Target, a bacterial inorganic pyrophosphatase: MEYNPQFWQALDQLLARSALVIDRPKGSSHPRFPEMVYPLDYGYLENTASMDGEGVDVWVGTAQPPALDGLLWVVDLPKGDVEVKLLYGCTPQERELAFQFQNRPPYLLAQLALRPVAPLEKS

Starting antibody Fv: VH: QVQLKESGPGLVAPSQSLSITCTVSGFSLTGYSVHWVRQPPGKGLEWLGVIARSSGAHYNSALMSRVSISKDNSKSQVFLKMKSLQTDDTAMYYCARADYDSLPGDYAIDYWGQGTSVTVSS VL: QAVVTQESALTTSPGETVTLTCRSSTGAIPGGGRVNWVQEKPDHLFTGLIGGTSNRIPGVPARFSGSLIGDKAALTITGAQTEDEAIYFCALRYGPTWVFGGGTKLTVL

Modelled complex:
Amino acid sequence: MEYNPQFWQALDQLLARSALVIDRPKGSSHPRFPEMVYPLDYGYLENTASMDGEGVDVWVGTAQPPALDGLLWVVDLPKGDVEVKLLYGCTPQERELAFQFQNRPPYLLAQLALRPVAPLEKS
Amino acid sequence: QVQLKESGPGLVAPSQSLSITCTVSGFSLTGYSVHWVRQPPGKGLEWLGVIARSSGAHYNSALMSRVSISKDNSKSQVFLKMKSLQTDDTAMYYCARADYDSLPGDYAIDYWGQGTSVTVSS
Amino acid sequence: QAVVTQESALTTSPGETVTLTCRSSTGAIPGGGRVNWVQEKPDHLFTGLIGGTSNRIPGVPARFSGSLIGDKAALTITGAQTEDEAIYFCALRYGPTWVFGGGTKLTVL
Repeated sequence: MEYNPQFWQALDQLLARSALVIDRPKGSSHPRFPEMVYPLDYGYLENTASMDGEGVDVWVGTAQPPALDGLLWVVDLPKGDVEVKLLYGCTPQERELAFQFQNRPPYLLAQLALRPVAPLEKS
Repeated sequence: QVQLKESGPGLVAPSQSLSITCTVSGFSLTGYSVHWVRQPPGKGLEWLGVIARSSGAHYNSALMSRVSISKDNSKSQVFLKMKSLQTDDTAMYYCARADYDSLPGDYAIDYWGQGTSVTVSS
Repeated sequence: QAVVTQESALTTSPGETVTLTCRSSTGAIPGGGRVNWVQEKPDHLFTGLIGGTSNRIPGVPARFSGSLIGDKAALTITGAQTEDEAIYFCALRYGPTWVFGGGTKLTVL
């Protein structure tokens, strides 16, 4: 099942009006689990909030021009919540890297939702 | 060398306002949240609020009409402001860092400042 | 507003195993990393011990462990030492907000 175009357009507006802050650069280690190395730039949108009171998280890839390519739903059992992580400028390989980083059974269970690359209605 | 240091006025008259500054070093405020906690003399800890990495603030519901938390990332400073102080607001006031991360998806309140004493007296 | 309850005081001896507990007035503490433990030593020296209910903060001795036992959260000190004499607070997360327990004074004799 695909999300409607207005949903993706609303996320575009959120990204456009919010400053993107990278606080976990690619190659950096998790502060408490040094063997967990971030495969991409990871950060958040300033002045946004998710369920736990923190900002909306974003994985940032290297695709040019960068665009909102999809999102990850993450069930986070240690926190007791469900979160959305945005995929911005991510190549297919980078999306898979972000997914594998976030999908760590039994604690974190991720699900990928891709934005349509070419709307069928136009053709 | 993670450090947090609180600086406040020491003495405040009743009905006046309190401003405390938490200056941090060894980490960036864009990567961690900061909590404010107080301890009245001879009593336990009371959570006042938190400012998230994204600058959103959340407060103890019993105090939220009187408490404001803000920060300046470029100065490595977090600010606590309280209004309408009374004698029962006398306490040690602390800032503490929390490591927020979605992996393994927990919060750890790890480093604390040494605290600053605030006495509310006429 | 939730109330978080801890034992007011416990006494143990060096080498003994002691367990401190933390109870929420809202019912059983759910899984999902809602619990932090903090140590207060003289003079107002606060340090984090446990985050995420069971995750020891780096630098904390291995004798400290956190868990859920029944409806409560627990801090267990396996082989208590004289320097473990302190006040121990639990903190419970409720969404974006937190509530501290009253603290347990642990005496090691």

The site on the target includes a loop running from Glu46 to Gly55, another bearing His30, Arg32 and Phe33, strand residues such as Asp23, Tyr42 and Tyr44, and the helical residues Lys79 and Phe101. Numbering is sequential along each chain. Antibody residues are marked VH or VL, and unmarked residues belong to the target.

All structures and outcomes here come from computer prediction, with nothing measured at the bench. Each step edits the parent, meaning the best design so far, and is compared with it.

Step 1. What does VH S54D, which puts a negative charge in CDR-H2, do to the starting design?

Result. It ranks worse, and the edit is dropped. Neither the parent nor the variant settles into a reliable position on the target, so no contact can be blamed.

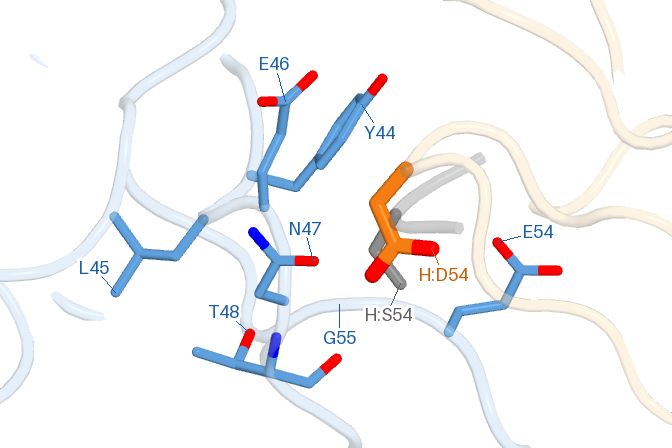
VH S54D with target Tyr44 to Thr48, Glu54 and Gly55; in all close-ups the old side chain is gray, the new one orange and the target's residues blue. These views use one predicted model apiece and draw its polar contacts as dashes; the discussion ignores those that don't recur across predictions.

Step 2. How does VL P96L, in CDR-L3, compare with the parent?

Result. Computed binding is about the same, and the parent stays. Leucine frees the backbone from proline's ring and adds hydrophobic bulk, but the placement on the target remains uncertain.

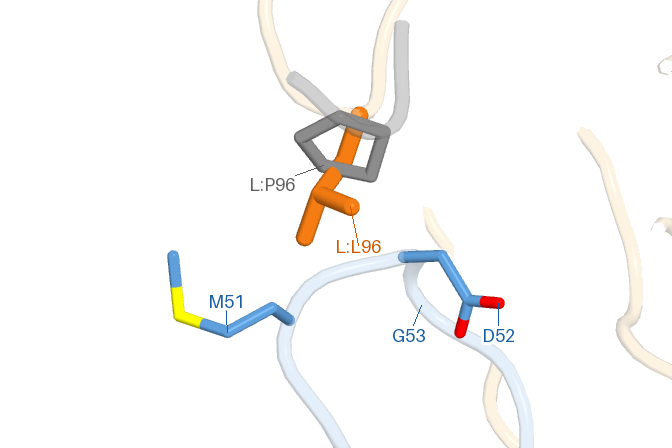
VL P96L with target Met51, Asp52 and Gly53.

Step 3. What happens when VH S54N in CDR-H2 is paired with VL R34I in CDR-L1?

Result. The modelled interaction gets weaker, so neither is kept. One edit enlarges a small polar side chain and the other removes a positive charge. With no dependable model of the complex, their effects cannot be explained or separated.

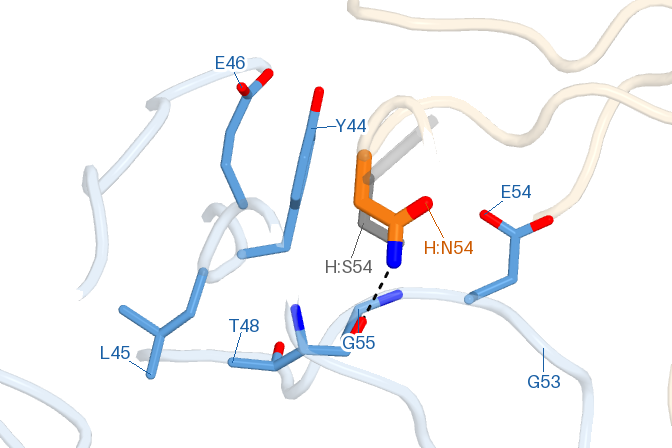
VH S54N with target Tyr44 to Glu46, Thr48 and Gly53 to Gly55.

Step 4. What comes of VH D99W/S102R, both in CDR-H3?

Result. The ranking barely moves, and the starting design remains the parent. The loop becomes bulkier and more positive, yet the antibody still finds no well-defined seat.

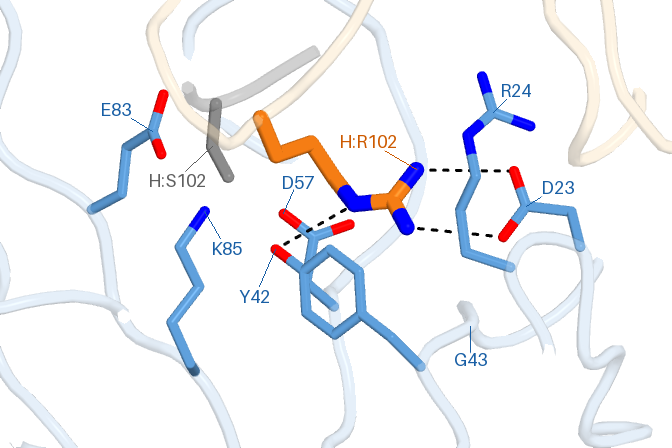
VH S102R with target Asp23, Arg24, Tyr42, Asp57, Glu83 and Lys85.

Step 5. What is the effect of VH Y107H, further along CDR-H3?

Result. Computed binding goes up, and this design becomes the parent. The complex is now defined well enough to read contacts, and VH His107 rests against Asp52. Histidine is smaller than tyrosine and can donate hydrogen bonds or take up a proton, which plausibly suits the acidic loop holding Asp52 and Glu54.

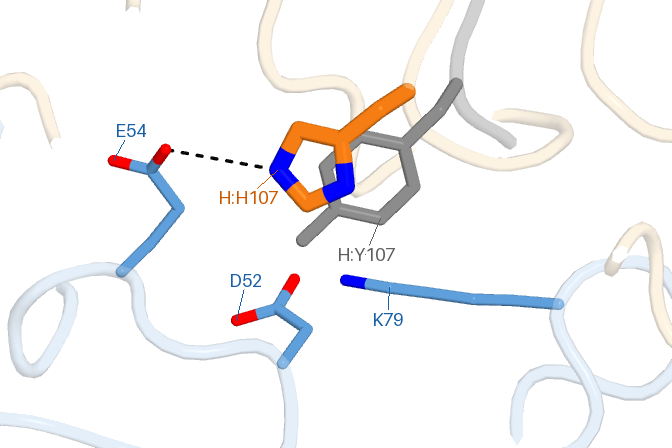
VH Y107H with target Asp52, Glu54 and Lys79.

Step 6. How does the design fare with VH P104T in CDR-H3 and VL N55Y in CDR-L2?

Result. It ranks higher, and both edits are carried forward. VH Thr104 lies against Phe33, as the proline did. VL Asn55 also touched Phe33, whereas the tyrosine packs against Arg32, a reasonable partner for an aromatic ring. VH Leu103 gains contact with His30, while hydrogen bonds from VH Arg53 to Glu54, VL Gly33 to Pro78 and VL Arg34 to Gly80 disappear. A better fit around the Arg32 loop may outweigh those losses, though neither edit can be credited alone.

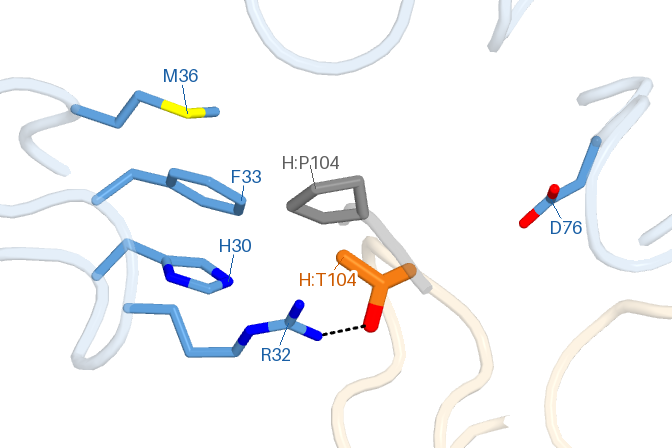
VH P104T with target His30, Arg32, Phe33, Met36 and Asp76.

Step 7. What follows from VH S54T/D106S, in CDR-H2 and CDR-H3 respectively?

Result. Computed binding goes down sharply, and the pair is discarded. In the parent, VH Ser54 nestles against Tyr44 and Glu46, pairs its backbone with that of Asn47, and hydrogen-bonds to the backbones of Thr48 and Gly55. VH Asp106 forms a salt bridge with Arg32, which serine cannot do. With both changed, the antibody no longer has a reliable position.

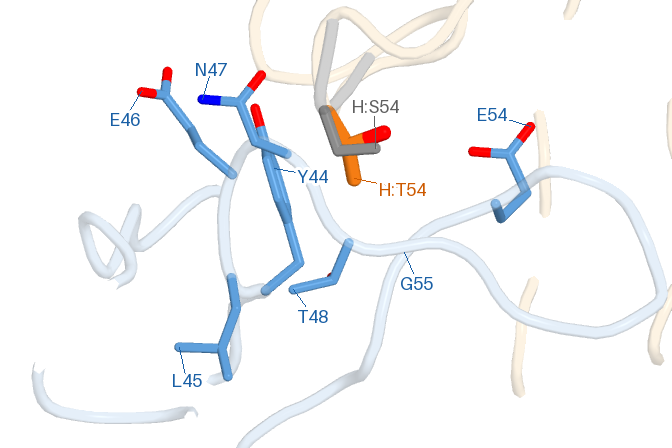
VH S54T with target Tyr44 to Thr48, Glu54 and Gly55.

Step 8. And what does VH S54T do by itself?

Result. This design ranks far lower than the parent and is set aside. Threonine keeps most of serine's contacts, but its hydrogen bond to Gly55 gives way to packing, and neighbouring VH Ser55 loses its hydrogen bond to Glu46. The extra methyl group probably crowds a snug turn. This edit suffices for a large drop, so step 7 says little about the cost of VH D106S.

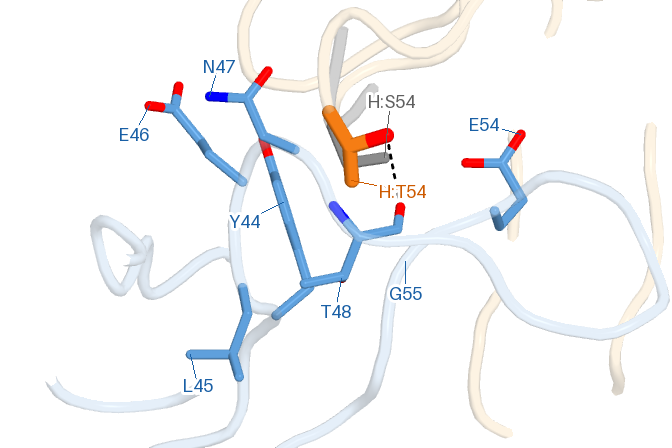
VH S54T as a single edit, with target Tyr44 to Thr48, Glu54 and Gly55.

Step 9. What does a lysine in CDR-H1, VH S33K, do?

Result. The modelled interaction weakens, and the serine stays. It only grazed Glu54, whereas lysine packs against that residue and forms a salt bridge with it. Meanwhile VH His107 loses its contact with Glu54. The new charge pair may not repay the cost of confining a long, well-hydrated side chain.

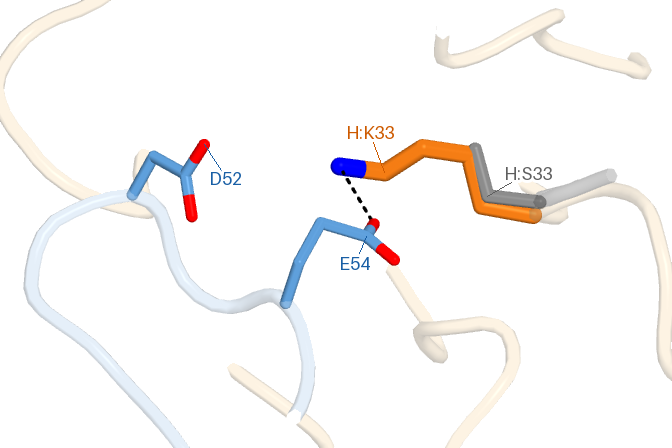
VH S33K with target Asp52 and Glu54.

Step 10. How does VL P96N, a polar replacement in CDR-L3, turn out?

Result. It ranks worse and is not kept. Proline brushed Met51, Asp52 and Gly53. Asparagine hydrogen-bonds to the Gly53 backbone, and VH His107 again leaves Glu54. Leucine made little difference here, although in an earlier parent, so the added polarity is a possible cause, but the contacts do not settle it.

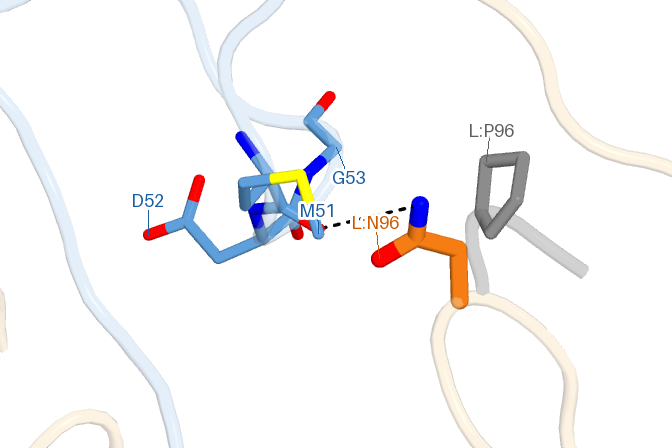
VL P96N with target Met51, Asp52 and Gly53.

Step 11. What is the effect of adding a methyl group in CDR-L1 through VL G32A?

Result. Computed binding is essentially unchanged, and the parent stands. Glycine made only glancing contact with Pro78 and Lys79. Alanine packs against Pro78 and forms a backbone hydrogen bond with it, but these contacts bring no evident net gain.

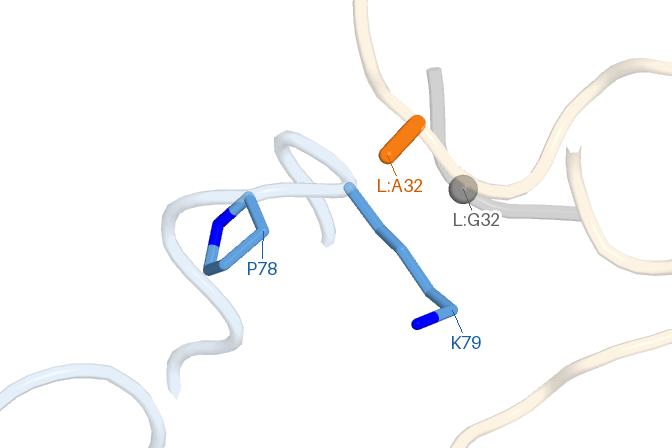
VL G32A with target Pro78 and Lys79.

Step 12. What happens with two larger CDR-H3 side chains, VH S102Y/D106E?

Result. The modelled interaction gets much weaker, and both edits are dropped. The immediate partners are unchanged: VH Tyr102 packs against Tyr42 as serine did, and VH Glu106 keeps the salt bridge to Arg32. However, VL Arg93 now sits close to the like-charged Lys79, and VL Arg34 loses its hydrogen bond to the Lys79 backbone. The added bulk may shift the antibody unfavorably, though which edit is responsible is unknown.

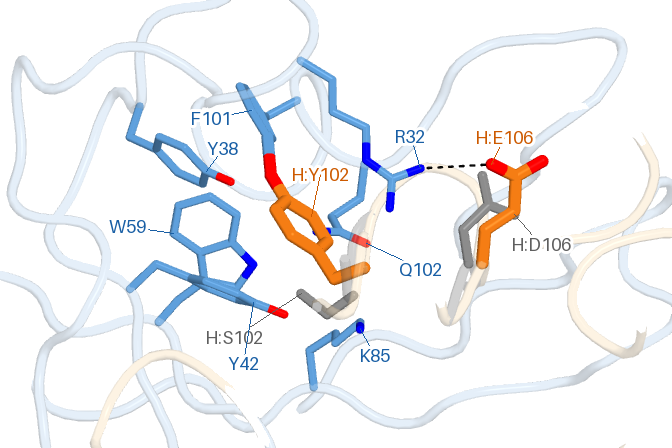
VH S102Y/D106E with target Arg32, Tyr38, Tyr42, Trp59, Lys85 and Phe101.

Step 13. What does VH G56V, in CDR-H2, change?

Result. Computed binding goes up, giving a new parent. Glycine had no lasting contact with the target, while valine packs against Asn47, Thr48 and Ala49, apparently covering unused surface. VH Asp106 also gains a salt bridge with Lys79. The VH Ser54 hydrogen bond to Gly55 and the VH His107 contact with Glu54 are lost, so those same losses are unlikely to fully explain steps 8 to 10.

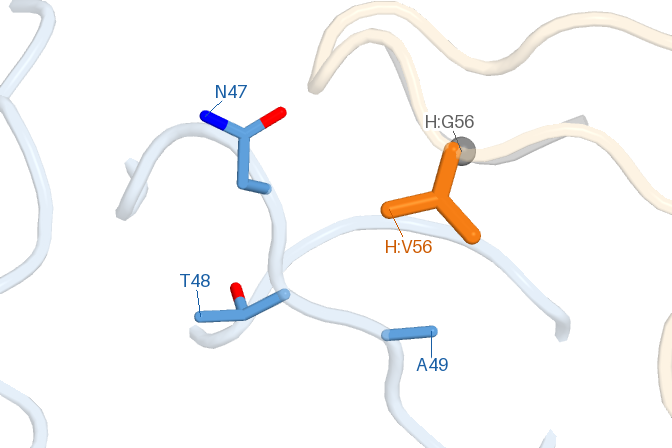
VH G56V with target Asn47, Thr48 and Ala49.

Step 14. How does VH G31I/L103F, spanning CDR-H1 and CDR-H3, compare?

Result. The design ranks better, and both edits are kept. VH Ile31 reaches Asp23, where glycine made no stable contact. VH Leu103 lay against His30, Met36 and Phe101; phenylalanine gives up His30, keeps the others and adds Phe33, Arg104 and Leu108. Its ring seems well matched to this largely hydrophobic patch, but the edits were not tried separately. VH Thr104 picks up packing with Phe33 and VH His107 returns to Glu54. Lost are the VH Arg53 salt bridge to Glu54 and backbone hydrogen bonds from VH Ser102 to Lys85 and VH Thr104 to Lys79.

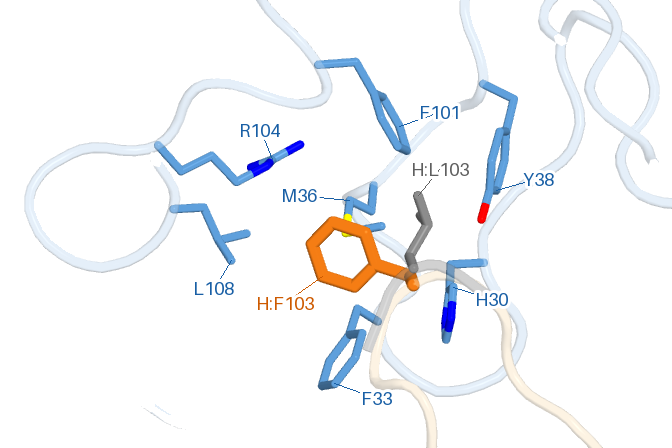
VH L103F with target His30, Phe33, Met36, Tyr38, Phe101, Arg104 and Leu108.

The best design carries VH G31I/G56V/L103F/P104T/Y107H and VL N55Y. It ranks far higher than the start, and its interface is predicted with confidence.

Final sequence: VH: QVQLKESGPGLVAPSQSLSITCTVSGFSLTIYSVHWVRQPPGKGLEWLGVIARSSVAHYNSALMSRVSISKDNSKSQVFLKMKSLQTDDTAMYYCARADYDSFTGDHAIDYWGQGTSVTVSS VL: QAVVTQESALTTSPGETVTLTCRSSTGAIPGGGRVNWVQEKPDHLFTGLIGGTSYRIPGVPARFSGSLIGDKAALTITGAQTEDEAIYFCALRYGPTWVFGGGTKLTVL

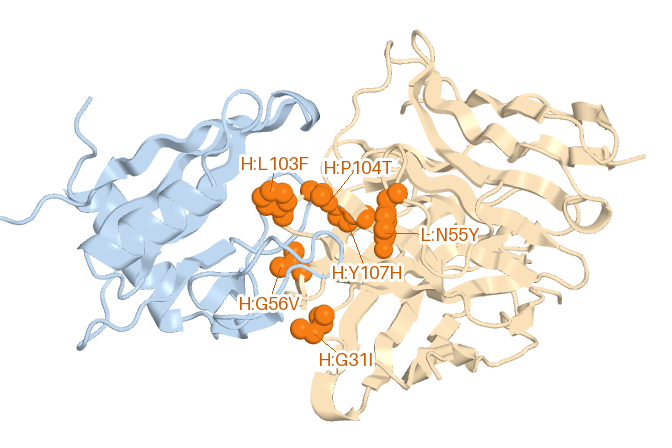
The whole final complex, with the target pale blue, the antibody pale orange and side chains that differ from the start as orange spheres.

The predictions favor an interface carried mainly by CDR-H2 and CDR-H3. In CDR-H2, VH Arg53 pairs with Asp23 and packs against Tyr44, a small VH Ser54 fits along the target's backbone, VH Ser55 hydrogen-bonds to Glu46, and a compact hydrophobic VH Val56 covers Asn47 to Ala49. In CDR-H3, the polar rings of VH Tyr100 and VH His107 meet Asp52 and Glu54, the acidic VH Asp101 and VH Asp106 pair with Arg32, and the aromatic VH Phe103 sits among Phe33, Met36, Phe101 and Leu108. VH Ile31 against Asp23, VH Thr104 and VL Tyr55 at Arg32, and VL Arg34 at the Lys79 backbone add support.

The predictions disfavor replacing VH Ser54, even with threonine, as well as lysine at VH 33, asparagine at VL 96, and enlarging VH 102 and VH 106 together. On this target, a new salt bridge or hydrogen bond is no guarantee of stronger computed binding.